# Mutating an antibody Fv against an archaeal DUF1499 protein

The target is a DUF1499 domain-containing protein from a Euryarchaeota archaeon.

Target sequence: MIGPNSYRSDNLTELRINSSLEEVMAEVGIWLDSQSGTDVIGEWPGQTHSVFRTLMFRFPDDFVVRGFCDNGDTVLHIYSKSRLGVSDLGVNKARVLSFNDYMSNIEMATSECT

Starting Fv, with heavy (HC) and light (LC) chains each numbered sequentially: VH: QVQLQQSGPELVKPGASVKISCKASGYTFTKSNMNWVKQRPGQGLEWIGRIGPERGKTNYSEKFKGKATLTADKSSSTAYMHLSSLTSVDSAVYFCAREEFDDDYNITIEYWGQGTSVTVSS VL: DILLTQSPAILSVSPGERVSLSCRASQSIGGYLHWYQQRTNGSPRPLIKYASSLESGIPSRFSGSGSGTDFTLNINSVESEDIADYFCQQDLTSPFTFGAGTKLELK

Predicted structure:
Amino acid sequence: MIGPNSYRSDNLTELRINSSLEEVMAEVGIWLDSQSGTDVIGEWPGQTHSVFRTLMFRFPDDFVVRGFCDNGDTVLHIYSKSRLGVSDLGVNKARVLSFNDYMSNIEMATSECT
Amino acid sequence: QVQLQQSGPELVKPGASVKISCKASGYTFTKSNMNWVKQRPGQGLEWIGRIGPERGKTNYSEKFKGKATLTADKSSSTAYMHLSSLTSVDSAVYFCAREEFDDDYNITIEYWGQGTSVTVSS
Amino acid sequence: DILLTQSPAILSVSPGERVSLSCRASQSIGGYLHWYQQRTNGSPRPLIKYASSLESGIPSRFSGSGSGTDFTLNINSVESEDIADYFCQQDLTSPFTFGAGTKLELK
């Protein structure tokens, strides 16, 4: 679902990884820790919530990653939204696509998500 | 029913430390961040910080870095706040408060402990 | 840090009166403002989330409005149980900050 200040992945663009939920979410955490201007404000077994800020505007954007098992794979759904403003100028969509690209190209040990 | 039961009142001398507990029940402890808030007599409330109990991730107000340390014990569903090097300005009531998320991942602080009074006397 | 300025500091009213409590932010916070009630020796009680959404179990005589920098809590017809301190709080950005409060008292 796409709004003027948000971007949400859907089933057609969802990321699917043949690794356990725990391993996938740990890798999500590693990526978040590598992102400058980012604070992780919530972590639990199948979900992370972080806040991104740019140096120029300092506007807070929420970035939520949810993981769940589907047929042995971990599926990630992402929701990215700006807290302020009329439009995000495509930043939230770009962030989700950048994340998906990173996760699609990382090699992880094959394991079943149960 | 969500309940946050805090430890009892503390009367301490300047320079001492205190550790306040907040025992949670009625929800899955690791599914929500715990916040800590200070209220001085006749003053407003000050946010100290939050802890995510799953991995112990903390965020602190800059004002309280070096003063407060937040920890959590998953096995006992208890959050802790340690206050060091106490002075008279640390005399206050301290609250733990559980945050909750809505379907759009907006945060609210919905459930509060009863408060723990800390009095620093010379 | 985002400063929240509440006015008036003390408001004396009779039962049945309509009251409005003001909260002003030092910069725009969109709708990221919350209202709490705190009775003497009590814990903060959530009233209004995100400027205008009434918390579950809160009487409909309470309402909130505003966006950006200027926010208002309204009590349509004050009851004796409404005597308390009222605080606004922002969570747009860290650190979360609170107003100094408005004390509502009976004439």

All structures here are computed, so every effect on binding is a prediction rather than a measurement.

## Trial 1: LC S28G + L92F

LC S28G + L92F ranks lower than the starting design. In CDR-L3, LC L92 lies against target P60, R83 and L84 and hydrogen-bonds to R83 through the backbone, while LC S28 in CDR-L1 only grazes L84. The mutant cannot be placed reliably on the target, so it is unclear whether the bulkier ring or the more flexible glycine is responsible.

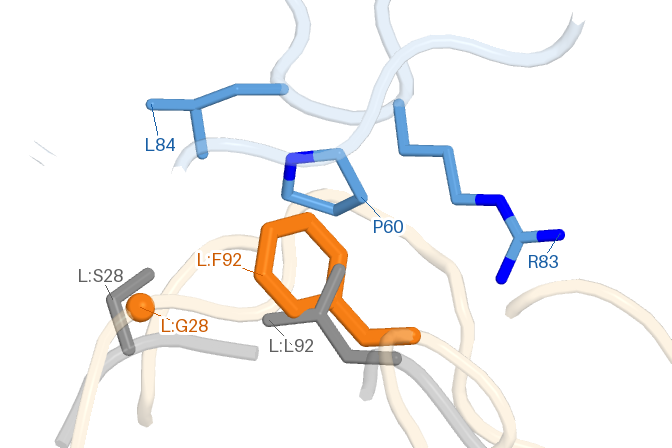
LC L92F and S28G near target P60, R83 and L84, with old side chains gray, new ones orange and target residues blue. In every panel, a dashed line is a polar contact in that particular model; only those that persist from model to model count as bonds in the text.

## Trial 2: HC K57R + F101Y

HC K57R + F101Y is predicted to be advantageous and becomes the best design so far. In CDR-H2, the lysine hardly reaches target V40 and E43, whereas arginine rests against both and forms a salt bridge with E43. In CDR-H3, tyrosine keeps the phenylalanine's contacts with target W44 and H49 and adds a hydrogen bond to H49, which HC I107 now also touches. Both mutations add a polar partner, and either could account for the gain.

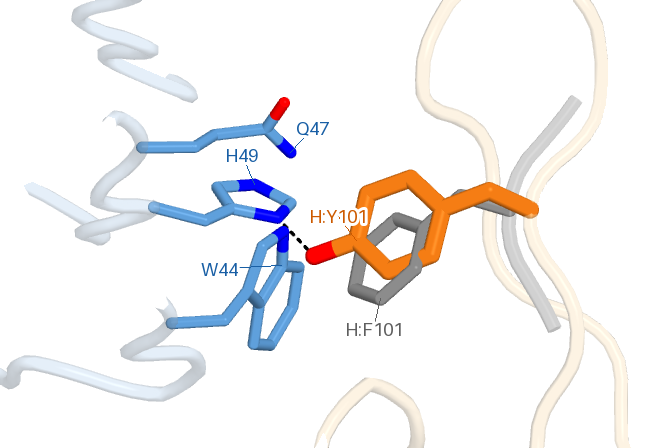
HC F101Y with target W44, Q47 and H49.

## Trial 3: HC R57Q + Y101L, LC T93S

With HC R57Q + Y101L and LC T93S, the Fv is far less likely to bind, by the model, and has no dependable pose. Glutamine lacks the charge for a salt bridge to target E43, and leucine offers target W44 and H49 neither ring nor hydroxyl. Serine retains a hydroxyl like the one LC T93 uses to bond with target R53, so the HC mutations are the likelier causes.

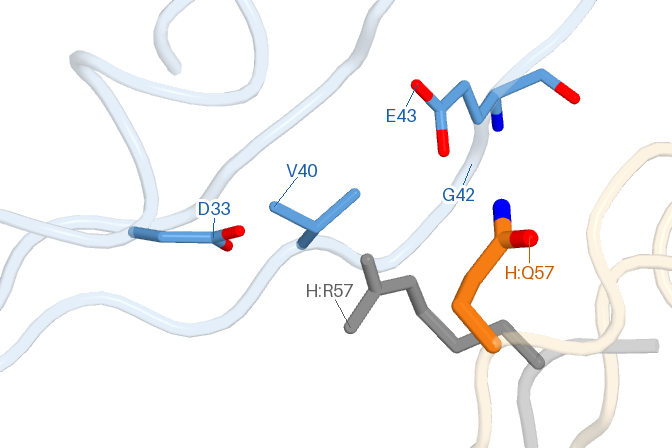
HC R57Q with target D33, V40, G42 and E43.

## Trial 4: HC D104G, LC G30V

HC D104G with LC G30V is predicted to be severely damaging. HC D104 in CDR-H3 forms salt bridges with target R8 and K81, touches and hydrogen-bonds to Y79, and makes a backbone hydrogen bond with K81. Glycine removes the carboxylate that suits this basic patch and may loosen the loop. LC G30 merely brushes target L84, but without a reliable mutant pose, crowding by valine cannot be excluded.

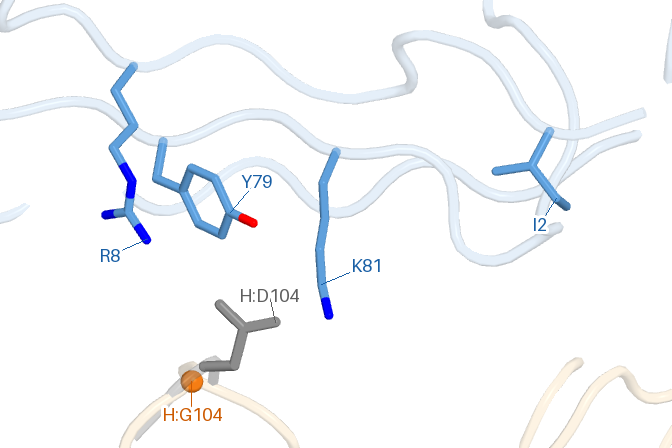
HC D104G with target I2, R8, Y79 and K81.

## Trial 5: HC Y101F + Y105G

HC Y101F + Y105G ranks far below the best design so far, and the model finds no convincing placement. HC Y105 covers target V64, R66 and Y79 and hydrogen-bonds to R66, which glycine has no side chain to do. HC Y101F removes the hydroxyl that bonds to target H49. Since the starting design docks with phenylalanine there, losing the HC Y105 ring is probably the greater cost.

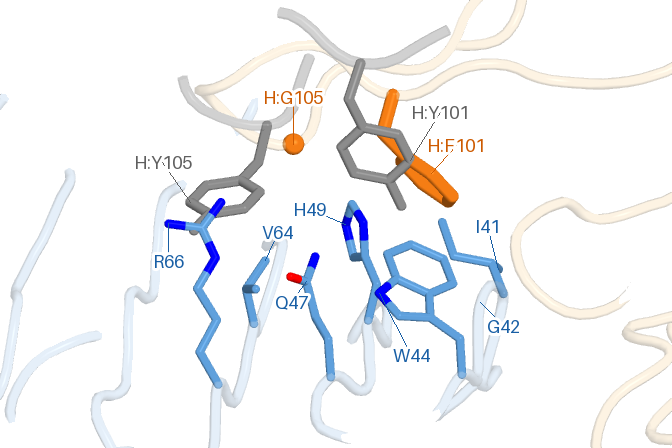
HC Y105G and Y101F with target residues including W44, H49, V64 and R66.

## Trial 6: HC N33L + D104W

The model makes HC N33L + D104W much less likely to bind, leaving its position on the target unresolved. HC N33 in CDR-H1 hydrogen-bonds to the backbone of target I41, which a leucine side chain cannot do. Tryptophan puts a large neutral ring where HC D104 pairs with target R8 and K81. Together with trial 4, this suggests that the charge matters, although neither trial isolates it.

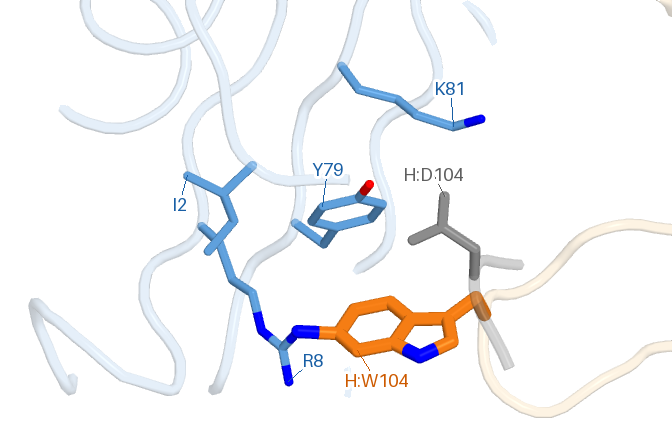
HC D104W with target I2, R8, Y79 and K81.

## Trial 7: HC Y101F + N106P

A large drop in rank follows HC Y101F + N106P, with no trustworthy complex to inspect. The mutations remove the groups that hydrogen-bond to target H49 and K81, respectively. Proline also restricts the backbone immediately after HC D104 and Y105, so a distorted CDR-H3 may matter more than either bond.

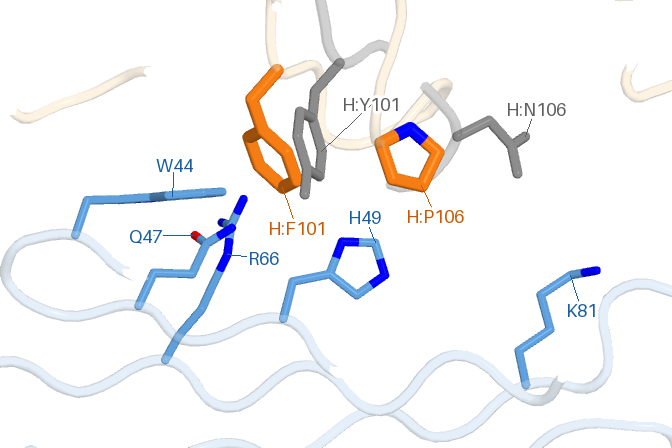
HC Y101F and N106P with target W44, Q47, H49, R66 and K81.

## Trial 8: HC N33Y, LC L92Y

HC N33Y with LC L92Y is less likely to bind, by the model. HC Y33 trades the hydrogen bond to the target I41 backbone for contact with I41 and G42, and HC R50 takes up a bond to that backbone. HC K31 gains contact with target W44, while HC R57 no longer lies against E43. LC Y92 keeps the leucine's contacts with target P60, R83 and L84, so its extra bulk finds no new partner. These shifts do not clearly explain the decline.

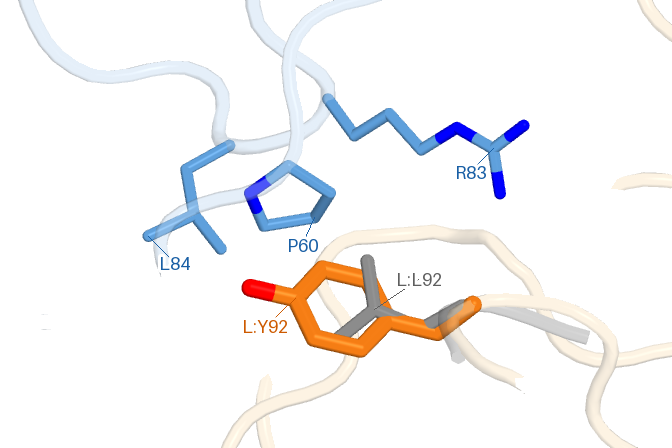
LC L92Y with target P60, R83 and L84.

## Trial 9: HC N33Y + I107L

HC N33Y + I107L is predicted to be tolerated, ranking about level with the best design so far, and is not carried forward. HC Y33 again meets target I41 and G42, and HC K31 again reaches W44. At HC 107, contact shifts from target H49 to I41. The asparagine's hydrogen bond therefore looks replaceable, which points tentatively to LC L92Y as the liability in trial 8.

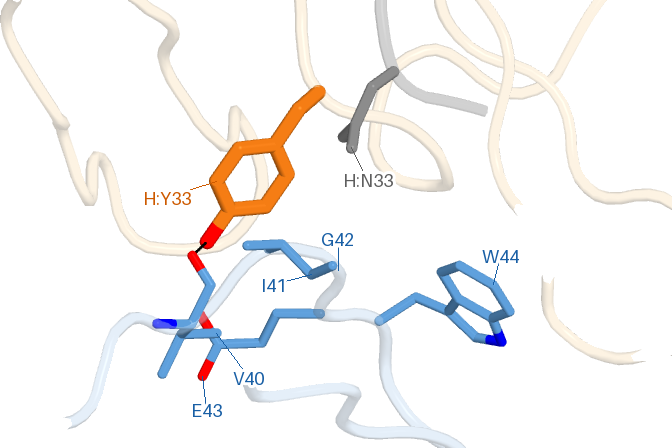
HC N33Y with the target stretch from V40 to W44.

## Trial 10: HC Y101F, LC Y32N

HC Y101F with LC Y32N ranks lower. HC F101 keeps target W44 but loses H49 altogether. In CDR-L1, the LC Y32 ring lies against target R83, whereas the smaller asparagine hydrogen-bonds to its backbone. The backbone bond between HC D104 and target K81 also disappears, as does the bond from LC T93 to R53. The new bond apparently cannot offset losses spread across both chains.

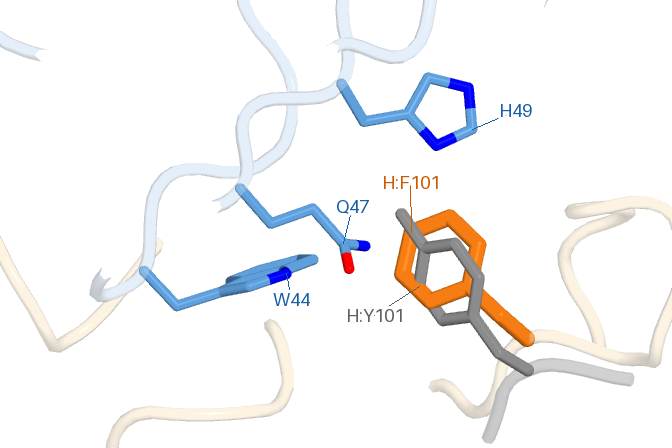
HC Y101F with target W44, Q47 and H49.

## Trial 11: HC G52I + R55S

By the model, HC G52I + R55S is more likely to bind, and it becomes the best design so far. In CDR-H2, HC G52 has no persistent contact, but isoleucine reaches target strand residues I41, G42 and E43. HC S55 replaces the arginine's salt bridge and packing at E43 with a hydrogen bond. HC K31 gains contact with target W44, and HC R57 loses its packing against E43. Filling the space beside the strand plausibly drives the gain, though the serine may contribute.

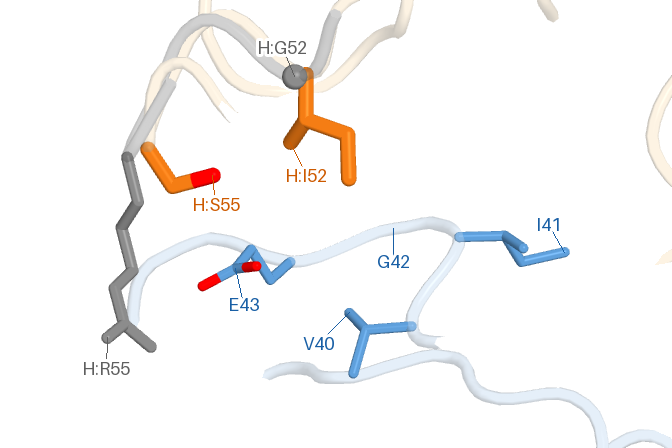
HC G52I and R55S with target V40, I41, G42 and E43.

## Trial 12: HC K31Y + E54Y + D103E

HC K31Y + E54Y + D103E ranks higher, and all three mutations are kept. HC Y31 extends the lysine's contact with target W44 to P45. HC Y54 touches the same residues as the glutamate, target E43, W44 and P45. Aromatic rings suit tryptophan and proline surfaces, and removing a negative charge beside E43 may also help. HC 103 has no lasting contact before or after, and HC Y105 loses its packing against target R66. The tyrosines are the likeliest, though unseparated, sources of the gain.

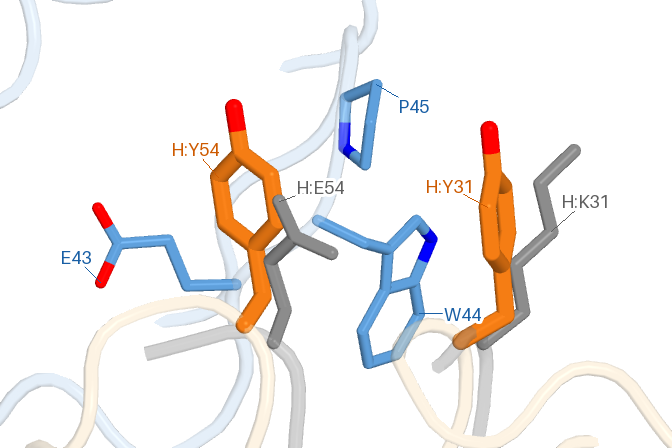
HC E54Y and K31Y with target E43, W44 and P45.

## Trial 13: HC R50L + Y105I, LC Y32Q

Heavy damage is predicted for HC R50L + Y105I with LC Y32Q. HC R50 only skims target I41 in the best design so far, and leucine makes no consistent contact. HC I105 keeps target V64 and Y79 and adds M1, while LC Q32 still touches R83. These modest changes do not explain so large a fall, though the two lost rings may fit their partners better than the replacements do.

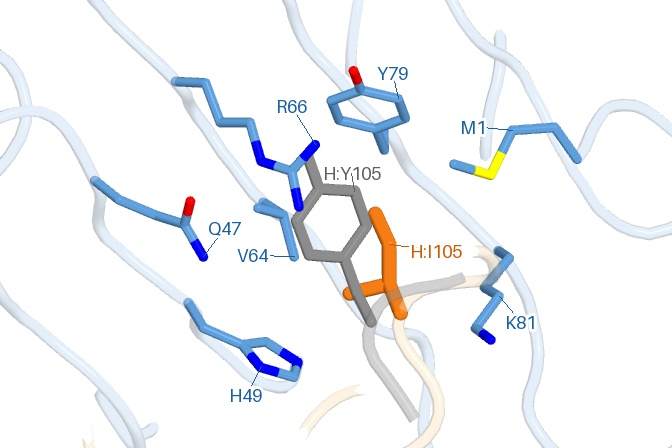
HC Y105I with target residues including M1, V64, R66 and Y79.

## Trial 14: LC Y32A + D91I

LC Y32A + D91I leaves the Fv less likely to bind, by the model. Alanine loses the tyrosine's contact with target R83. Isoleucine makes only marginal contact with R83, without the backbone hydrogen bond seen with LC D91, and removes a negative charge near it. Both mutations loosen the modeled hold on this arginine, which probably explains the result.

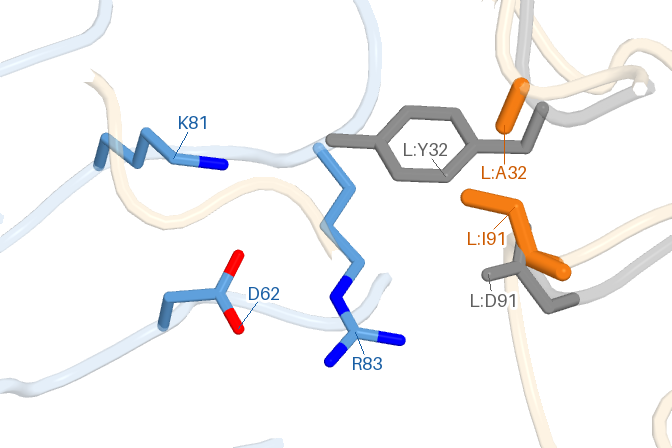
LC Y32A and D91I with target D62, K81 and R83.

## Trial 15: HC Y105L, LC S94L

HC Y105L with LC S94L ranks below the best design so far. HC L105 retains target Y79 but loses V64, while LC 94 is at the fringe of target R53 with either side chain. Reduced coverage at HC 105 is the visible cost. With the glycine and isoleucine variants, this suggests a preference for the broad tyrosine ring, although each comes with other mutations.

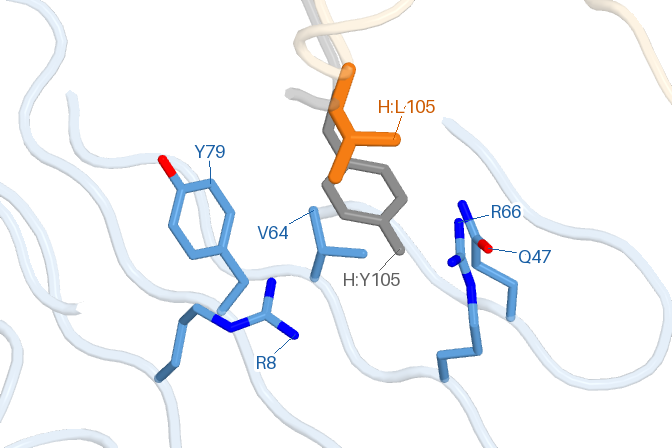
HC Y105L with target R8, Q47, V64, R66 and Y79.

## Trial 16: HC T30A + I107F

The model finds HC T30A + I107F advantageous, and both mutations are kept. HC I107 touches only target H49, whereas phenylalanine spans I41, W44 and H49. HC A30 gives up the threonine's faint contact with target E43 and W44. Hydrogen bonds form from HC Y101 to target Q47 and from LC Y32 to K81, while HC N106 loses its bond to K81. The ring's wider coverage of a hydrophobic and aromatic patch is the probable benefit, though it is not tested alone.

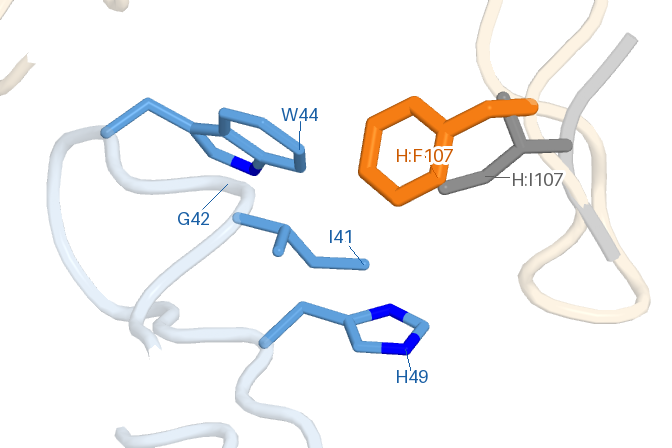
HC I107F with target I41, G42, W44 and H49.

## The final design

The best design overall comes from trial 16. It carries HC T30A + K31Y + G52I + E54Y + R55S + K57R + F101Y + D103E + I107F with an unchanged LC, ranks far above the start and has a confidently predicted interface.

Final sequences: VH: QVQLQQSGPELVKPGASVKISCKASGYTFAYSNMNWVKQRPGQGLEWIGRIIPYSGRTNYSEKFKGKATLTADKSSSTAYMHLSSLTSVDSAVYFCAREEYDEDYNFTIEYWGQGTSVTVSS VL: DILLTQSPAILSVSPGERVSLSCRASQSIGGYLHWYQQRTNGSPRPLIKYASSLESGIPSRFSGSGSGTDFTLNINSVESEDIADYFCQQDLTSPFTFGAGTKLELK

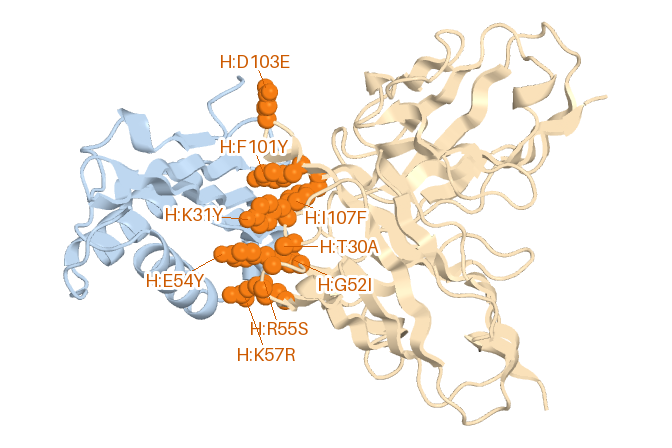
The final complex, with the target pale blue, the Fv pale orange and side chains that differ from the start as orange spheres.

## What the predictions favor

The predictions favor broad coverage of the target surface from V40 to H49. Tyrosines at HC 31 and 54 cover W44 and P45, isoleucine at HC 52 lies along V40 to E43, and phenylalanine at HC 107 spans I41, W44 and H49. Polar partners complete the patch: HC Y101 hydrogen-bonds to Q47 and H49, HC S55 to E43 and HC N33 to the I41 backbone, while HC R57 forms salt bridges with D33 and E43.

Elsewhere, the model prefers the original side chains: HC Y105 over target V64, R66 and Y79, and LC Y32, D91 and L92 around R83. Aspartate also looks safest at HC 104, although its earlier bonds to target R8 and K81 are not among the final design's contacts.

Variants that remove the ring at HC 101, HC 105 or LC 32, replace HC D104, put proline at HC 106 or enlarge LC L92 to an aromatic all rank lower. Because mutations always come in combinations, these cautions are inferences, and they are best supported where several trials agree, as at HC Y101, HC Y105 and LC Y32.